The target was a bacterial RNA polymerase sigma factor 70 region 4 type 2 domain-containing protein.

Target sequence: MNRENMTYETEWPAVLDGDRTAFHRLIEPHLDELLRAARRDLAYHRQLGDLPPDFVTPEELVGETLLRAWKSRRQRPAGLSLRAWLLGTQHRVLQKLIRAERLERGLWAVSLEDPLPPEPLFDDDESFWEWYQPDDLPRWEDAIPDEDAPLPDEALEDESALGGLEPEPRQVLLLHDRHALTLAEVAVATGRSVRETARLLQEARRKVRRVRAAS

Starting binder: MSEEERKRILREIKELFKMVEEAKKELEELKKNGGASPEEISKVEKRIVFIKFMILEYIDKLME

Backbone model:
């Protein structure tokens, strides 16, 4: 059992009872990863033209994520690691902020041919987590062809190649290959079946390889 | 809180994250050289954790 699991088991009851200091202790090891993910995701969306210059900063996104996680702490599924839950929460917060910004500022009217970010599946976290059920338990290793081996670390840092991905396969690739979430954890974090998550992962890996080979 | 105070808090958070990155580089140099004692490494590691708790306190203020 690693230190994260032992700390979670001893302190999570205190967090549920409102101990903010215990919450900070559990969050601290994940803070850098949350910030790096926020920076990367915001930069990607700015590159796509989705965001105005005064949109939230990476630090503000982390703050909104932690506030949402605190408010919904009683709704965290017991089987979902704290790390996966925080990354999934950040993803959902970001998508909600992007949608709200496009609707509020009229970017919708200027970019009518561009798709809106997906509507959040539910307005509150309790409903989301009660809804979430895996479609089935596919053997994800069997679904990945031999030619779709994991990308090398250099490819996962190649912003030009990553920038060419659609948002959904990009998010799955980064959560799985960069943040080392299991396929099941990524599926939960993004509100998808494990099978669809595996498909998106394969699609993303193939496209990054293709883009890098052509450069 | 005022927009000016919010911007000031964000600047503080950004500076604290820079300090974390600098301390992480210091830690890597200590481990790479192999001559640093466990006490020296532990001192830098504890400083990184302390700065992260400061960041979390500032984030709480930002979200109030």
């Amino acid at each position: 059992m690693n230190r994260e699991n032992m700390t979670y088991e001893t302190e999570w009851p205190a967090v549920l009872d409102g101990d903010r200091t215990a919450f900070h202790r559990l969050i601290e090891p994940h803070l850098d990863e949350l910030l790096r993910a926020a920076r990367r995701d915001l930069a990607y969306h700015r590159q796509l033209g989705d965001l105005p210059p005064d949109f939230v900063t990476p630090e503000e996104l982390v703050g909104e994520t932690l506030l949402r996680a605190w408010k919904s702490r009683r709704q965290r599924p017991a089987g979902l690691s704290l790390r996966a839950w925080l990354l999934g929460t950040q993803h959902r917060v970001l998508q909600k902020l992007i949608r709200a910004e496009r609707l509020e500022r009229g970017l919708w009217a200027v970019s009518l041919e561009d798709p809106l970010p997906p509507e959040p599946l539910f307005d509150d976290d309790e409903s989301f987590w009660e809804w979430y059920q895996p479609d089935d338990l596919p053997r994800w290793e069997d679904a990945i062809p031999d030619e779709d081996a994991p990308l090398p670390d250099e490819a996962l840092e190649d912003e030009s190649a990553l920038g060419g991905l659609e948002p959904e396969p990009r998010q799955v690739l980064l959560l799985h290959d960069r943040h080392a979430l299991t396929l099941a954890e990524v599926a939960v974090a993004t509100g998808r079946s494990v099978r669809e998550t595996a498909r998106l992962l394969q699609e993303a890996r193939r496209k990054v390889r293709r883009v890098r080979a052509a450069s | 809180m005022s927009e000016e105070e919010r911007k000031r808090i964000l600047r503080e958070i950004k500076e604290l994250f820079k300090m974390v990155e600098e301390a992480k580089k210091e830690l890597e140099e200590l481990k790479k050289n192999g001559g640093a004692s466990p006490e020296e490494i532990s001192k830098v590691e504890k400083r990184i954790v302390f700065i992260k708790f400061m960041i979390l306190e500032y984030i709480d203020k930002l979200m109030e």

All structures and binding outcomes were predicted by computer, and none was measured.

The first mutant carried p.Glu57Tyr, p.Ile59Tyr, p.Asp60Gln and p.Leu62Lys, and in the prediction it came out far behind the template (the best binder so far). On the binder's second helix, Ile59 had rested against target Leu66 and Leu62 against target Glu60, while Glu57 only grazed target His24. Asp60 had formed a salt bridge with target Arg20, which neutral glutamine cannot do, and a hydrogen bond with target His24. The mutant could not be placed reliably, and no single mutation could be blamed.

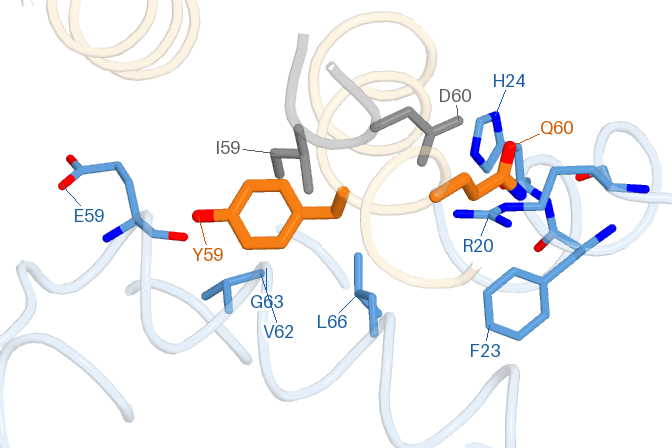
p.Ile59Tyr and p.Asp60Gln on the template's pose near target Arg20, His24 and Leu66, with old side chains gray, new ones orange and target residues blue. Each close-up shows one of several predicted models, with close polar atoms joined by dashes; only those that persist from model to model count as bonds in the text.

With p.Phe17Trp, p.Glu21Asp, p.Lys24His and p.Val49Thr, the modelled interface improved. On the first helix, Trp17 offered a larger ring to the same target residues, Leu31, Leu35 and Glu59. Glu21 had sat near the like charge of target Asp32, whereas the shorter Asp21 formed a salt bridge with target Arg39. Binder His24 packed against and hydrogen-bonded to target Asp32, replacing lysine's salt bridge, and Thr49 met target Glu28 more lightly than valine had. Fuller packing and better charge pairing may have helped, though neither was tested alone. All four mutations entered the template.

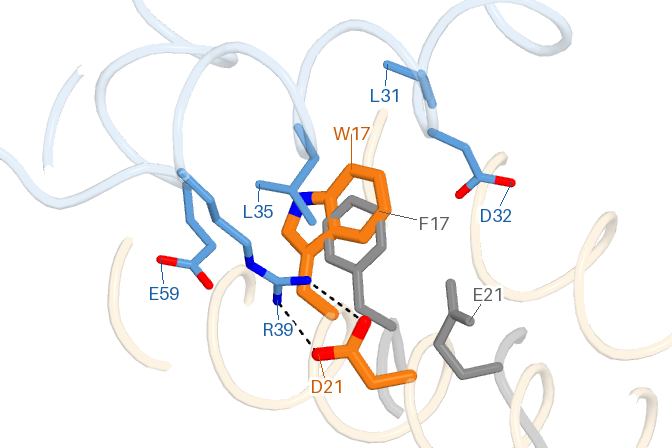
p.Phe17Trp and p.Glu21Asp beside target Leu31, Asp32, Leu35, Arg39 and Glu59.

Combining p.Asp21Glu, p.Thr49Met, p.Glu57Leu and p.Ile59Val made the modelled interface deteriorate sharply. No dependable binding arrangement emerged. In the template, Asp21 paired with target Arg39 and Ile59 lay against target Gly63 and Leu66, while Thr49 and Glu57 made only marginal contact. Valine may have underfilled its site, or methionine crowded target Glu28, but the cause remained unresolved.

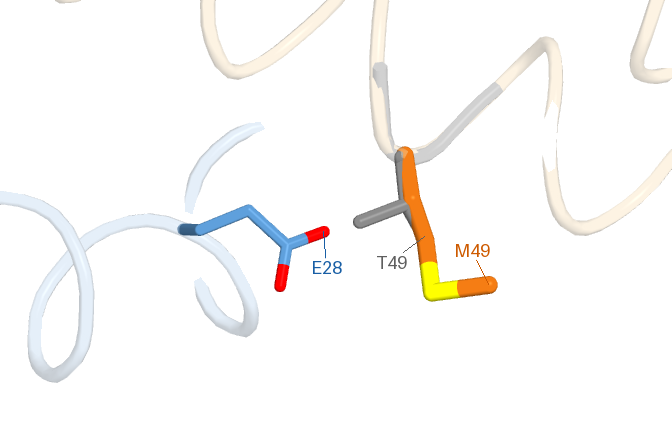
p.Thr49Met on the template's pose, next to target Glu28.

The single mutation p.Trp17Asp came out far behind in the prediction. Trp17 had covered target Leu31, Leu35 and Glu59, and the mutant found no convincing position. Aspartate would remove a broad nonpolar surface and bring a negative charge toward target Glu59, both plausible costs.

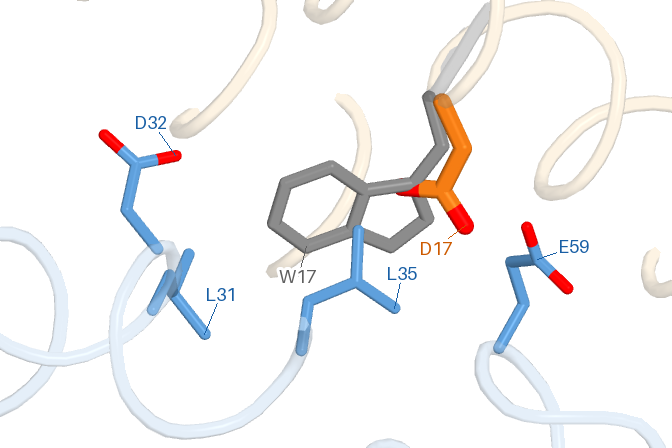
p.Trp17Asp on the template's pose, with target Leu31, Asp32, Leu35 and Glu59.

A mutant with p.Arg6Leu, p.Val20Leu, p.Asp21Glu and p.Phe53Tyr came out behind in the prediction. Leu6 could not replace arginine's salt bridge with target Glu64, and binder Leu10 lost its packing against target Glu60. Much else held: Leu20 still brushed target Asp32, Glu21 kept the bridge to target Arg39, and Tyr53 lay against target His24, Arg25 and Glu28 as phenylalanine had. The losses near the start of the first helix may have outweighed new packing by binder Trp17 and Ile59.

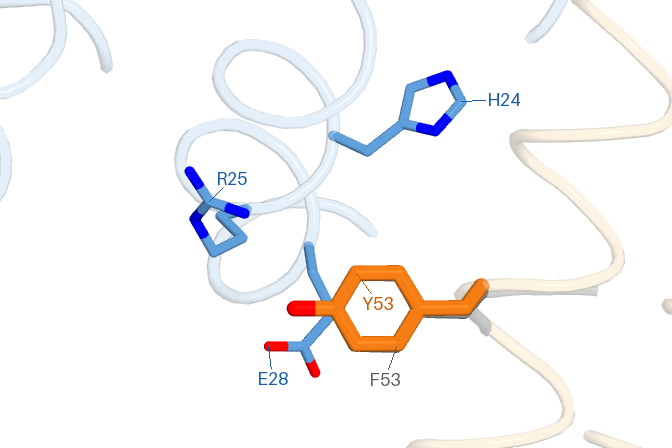
p.Phe53Tyr beside target His24, Arg25 and Glu28.

Under p.Trp17Phe, p.Asp21Glu, p.His24Lys and p.Asp60Glu, the modelled interface deteriorated greatly. The first three restored starting residues. Phe17 retained tryptophan's partners and added target Val62, and Lys24 regained its bridge to target Asp32. Glu21 paired with target Arg39 but again approached the negative Asp32. Binder Glu60 kept the bridge to target Arg20 while losing the hydrogen bond to target His24. Repulsion, the smaller ring and the missing bond could each have contributed.

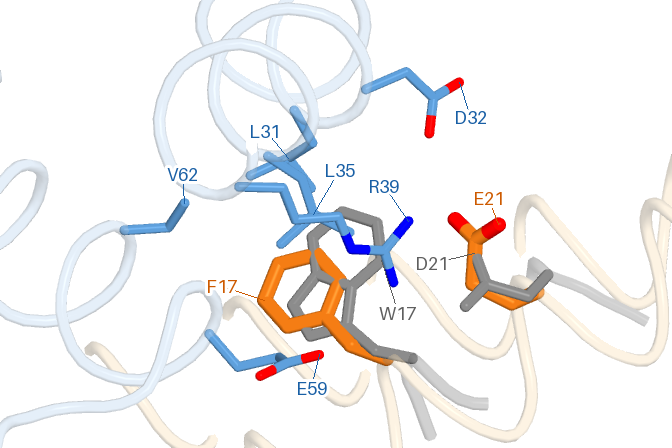
p.Trp17Phe and p.Asp21Glu among target Leu31, Asp32, Leu35, Arg39 and Val62.

On its own, p.Leu56Tyr left the binder far behind in the prediction. Leu56 had fitted among target His24, Glu28 and Leu31. The mutant bound in another arrangement, with Tyr56 against target Gly63 and Glu64, which suggested that the original site had too little room for a rigid aromatic ring.

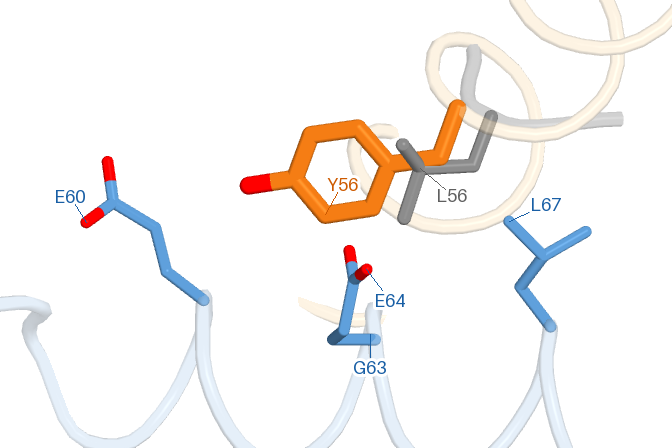
p.Leu56Tyr near target Gly63 and Glu64, with the template laid onto the mutant's pose.

The set p.Trp17Val, p.Asp21Phe, p.Leu56Lys and p.Asp60Tyr caused a large deterioration of the modelled interface. It removed the acids that paired with target Arg39 and Arg20, shrank one side chain covering target Leu31 and put a charge on another. Any of these might explain why no trustworthy complex was obtained.

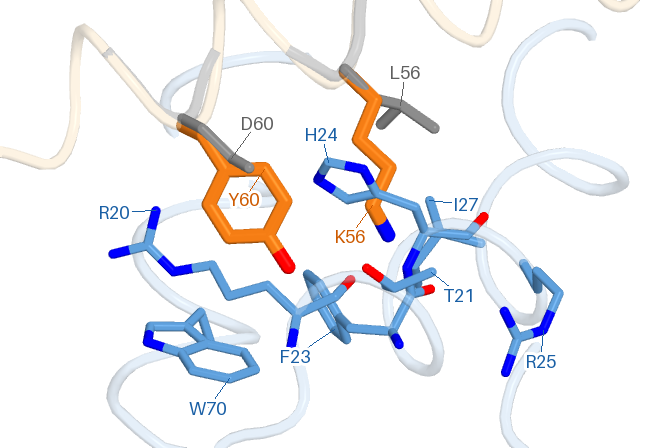
p.Leu56Lys and p.Asp60Tyr on the template's pose, near target Arg20, His24 and Ile27.

Tested alone, p.Trp17Val came out far behind in the prediction. Without the ring that had lain across target Leu31, Leu35 and Glu59, the binder had no well-defined placement. Since nonpolar valine and charged aspartate both fared badly, position 17 appeared to need size and reach as well as hydrophobicity.

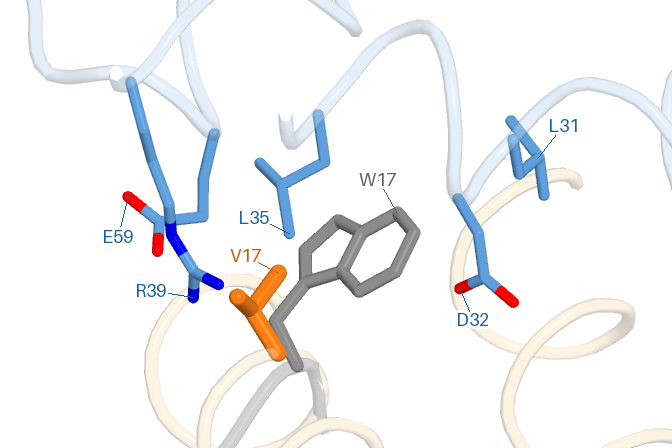
p.Trp17Val on the template's pose, with target Leu31, Leu35 and Glu59.

When p.Arg6Lys, p.Leu10Phe, p.Ile13Leu and p.Lys52Gln were introduced, the modelled interface deteriorated severely. The binder shifted, and positions 6, 10 and 13, previously at target Glu64, Glu60 and (loosely) Glu59, made no lasting contact. Lys52 had bridged target Glu28 and Asp32, whereas Gln52 lay against target Glu60. Losing that link to the acidic pair may have helped dislodge the binder, though the added bulk at position 10 was another candidate.

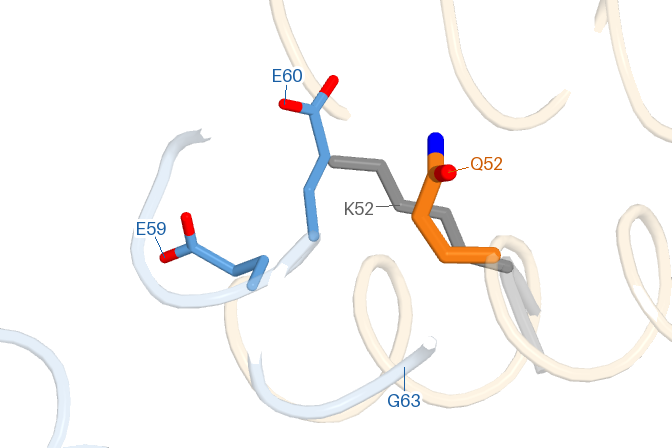
p.Lys52Gln near target Glu59, Glu60 and Gly63, with the template laid onto the mutant's pose.

The mutant bearing p.Lys14Arg, p.Trp17Phe, p.His24Glu and p.Thr49Val fell far behind in the prediction. In a rearranged complex, binder positions 14, 17 and 24 lost their hold, and position 49 moved from the edge of target Glu28 to target Leu35, Glu59 and Val62. Glutamate in place of binder His24 would have faced target Asp32, so repulsion was a plausible contributor, alongside the smaller ring at 17.

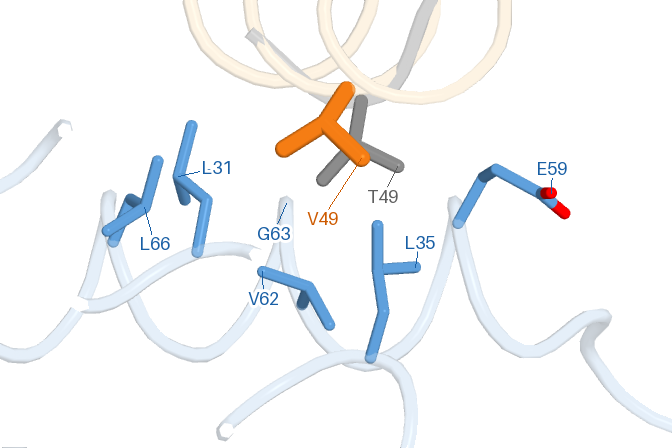
p.Thr49Val near target Leu35, Glu59 and Val62, with the template superimposed on the mutant.

Together, p.Leu10Asn, p.Lys52His, p.Ile59Val and p.Met63Gly made the modelled interface deteriorate steeply. Leu10 had packed against target Glu60, Ile59 against target Gly63 and Leu66, and Met63 against target Arg20, Leu67 and Trp70. None of their replacements kept a stable contact. The binder sat differently, with His52 at target Glu59 and Glu60, away from lysine's former partners. Loss of nonpolar surface probably mattered, and glycine also tends to loosen a helix.

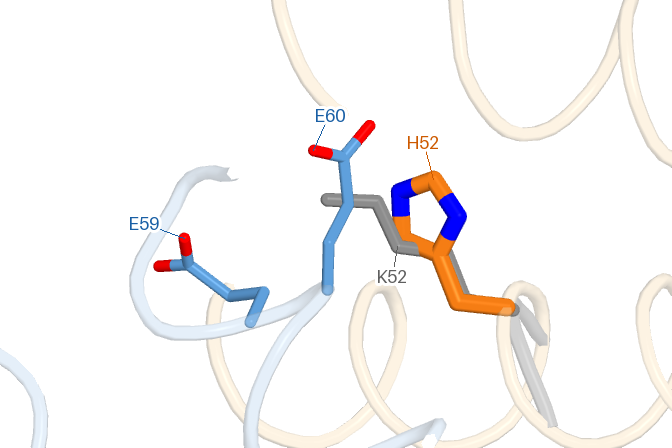
p.Lys52His near target Glu59 and Glu60, with the template laid onto the mutant's pose.

By itself, p.Lys52His came out ahead in the prediction. His52 kept lysine's packing against target Glu28 and Leu31 and replaced the salt bridges to target Glu28 and Asp32 with hydrogen bonds. Binder Thr49 gained packing and a hydrogen bond with target Glu28, and Met63 reached target Leu66. The compact ring may have let the helix settle more snugly while still satisfying both acids. This pointed to the accompanying mutations, or the combination, as the previous mutant's problem. His52 was carried into the template.

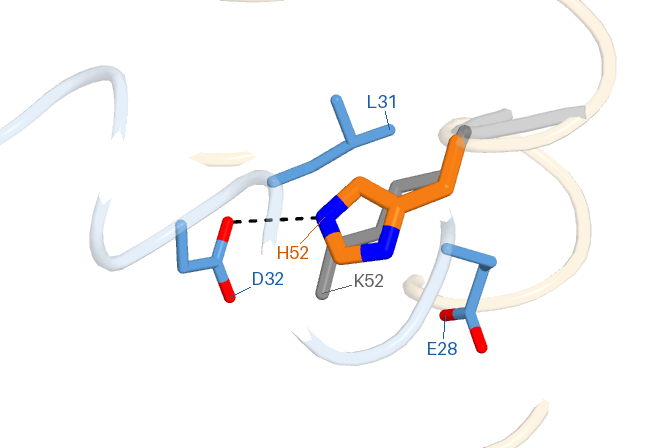
p.Lys52His beside target Glu28, Leu31 and Asp32.

With p.His24Arg, p.Ile48His, p.His52Thr and p.Asp60Glu, the modelled interface deteriorated by a wide margin. Both binder histidines that had hydrogen-bonded to target Asp32 were gone, and the binder relocated. Arg24 and Thr52 met target Glu60, His48 met target Glu59, and position 60 paired with target Lys71 instead of Arg20. Losing the histidines may have released the original arrangement, although p.Asp60Glu had also appeared in an earlier setback.

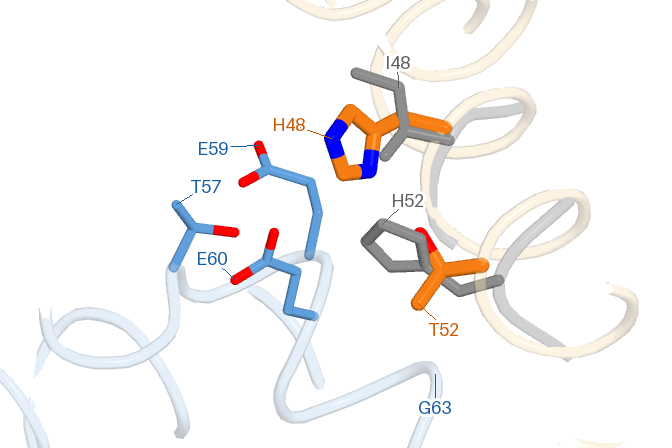
p.His52Thr and p.Ile48His near target Glu59 and Glu60, with the template superimposed on the mutant.

A mutant combining p.Ile13Val, p.Phe53Val, p.Leu56Pro and p.Asp60Thr came out far behind in the prediction. Its position on the target was uncertain. Phe53 and Leu56 had together covered target His24, Arg25, Glu28 and Leu31, and Asp60 had held target Arg20. The mutations reduced that packing surface and removed the charge, and proline probably distorted the second helix as well.

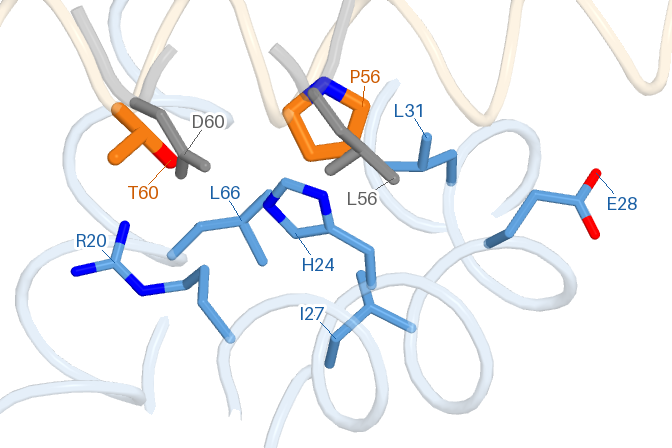
p.Leu56Pro and p.Asp60Thr on the template's pose, near target Arg20, His24, Glu28 and Leu31.

After p.Met63Glu alone, the modelled interface deteriorated heavily. Met63 had rested on target Leu66 and Leu67, whereas Glu63 found no consistent partner and the binder changed position. A carboxylate was presumably costly to bury against two leucines, even so near the end of the binder.

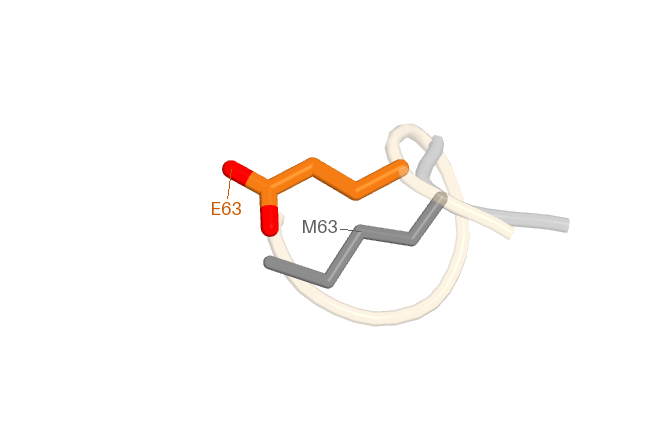
p.Met63Glu, with the template laid onto the mutant's pose.

The best design carried p.Phe17Trp, p.Glu21Asp, p.Lys24His, p.Val49Thr and p.Lys52His. It came out far ahead of the starting binder in the prediction, with a confidently modelled interface.

Final binder: MSEEERKRILREIKELWKMVDEAHKELEELKKNGGASPEEISKVEKRITFIHFMILEYIDKLME

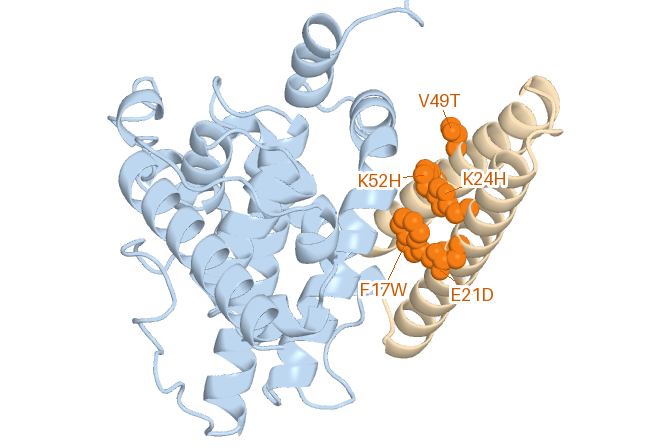
The final complex, with the target pale blue, the binder pale orange and side chains that differ from the start as orange spheres.

The predictions favored a binder that covered the target's leucines with well-fitted nonpolar side chains. Single mutations gave the clearest support for a large aromatic, Trp17, over target Leu31 and Leu35, an aliphatic Leu56 among target His24, Glu28 and Leu31, and Met63 on target Leu66 and Leu67. Binder Leu10, Phe53 and Ile59 added packing but were never varied alone.

Around this core, the predictions favored compact hydrogen-bonding residues facing target Glu28 and Asp32, most clearly binder His52, with binder His24 and Thr49 supported only as part of a group. Short acids at binder positions 21 and 60 paired with target Arg39 and Arg20, and every mutant that lengthened either to glutamate fell behind, always with other mutations present. The predictions argued against a small or acidic residue at binder position 17, a bulky ring at 56 and a negative charge at 63, and, less directly, against an acid facing target Asp32 or a proline within the second helix.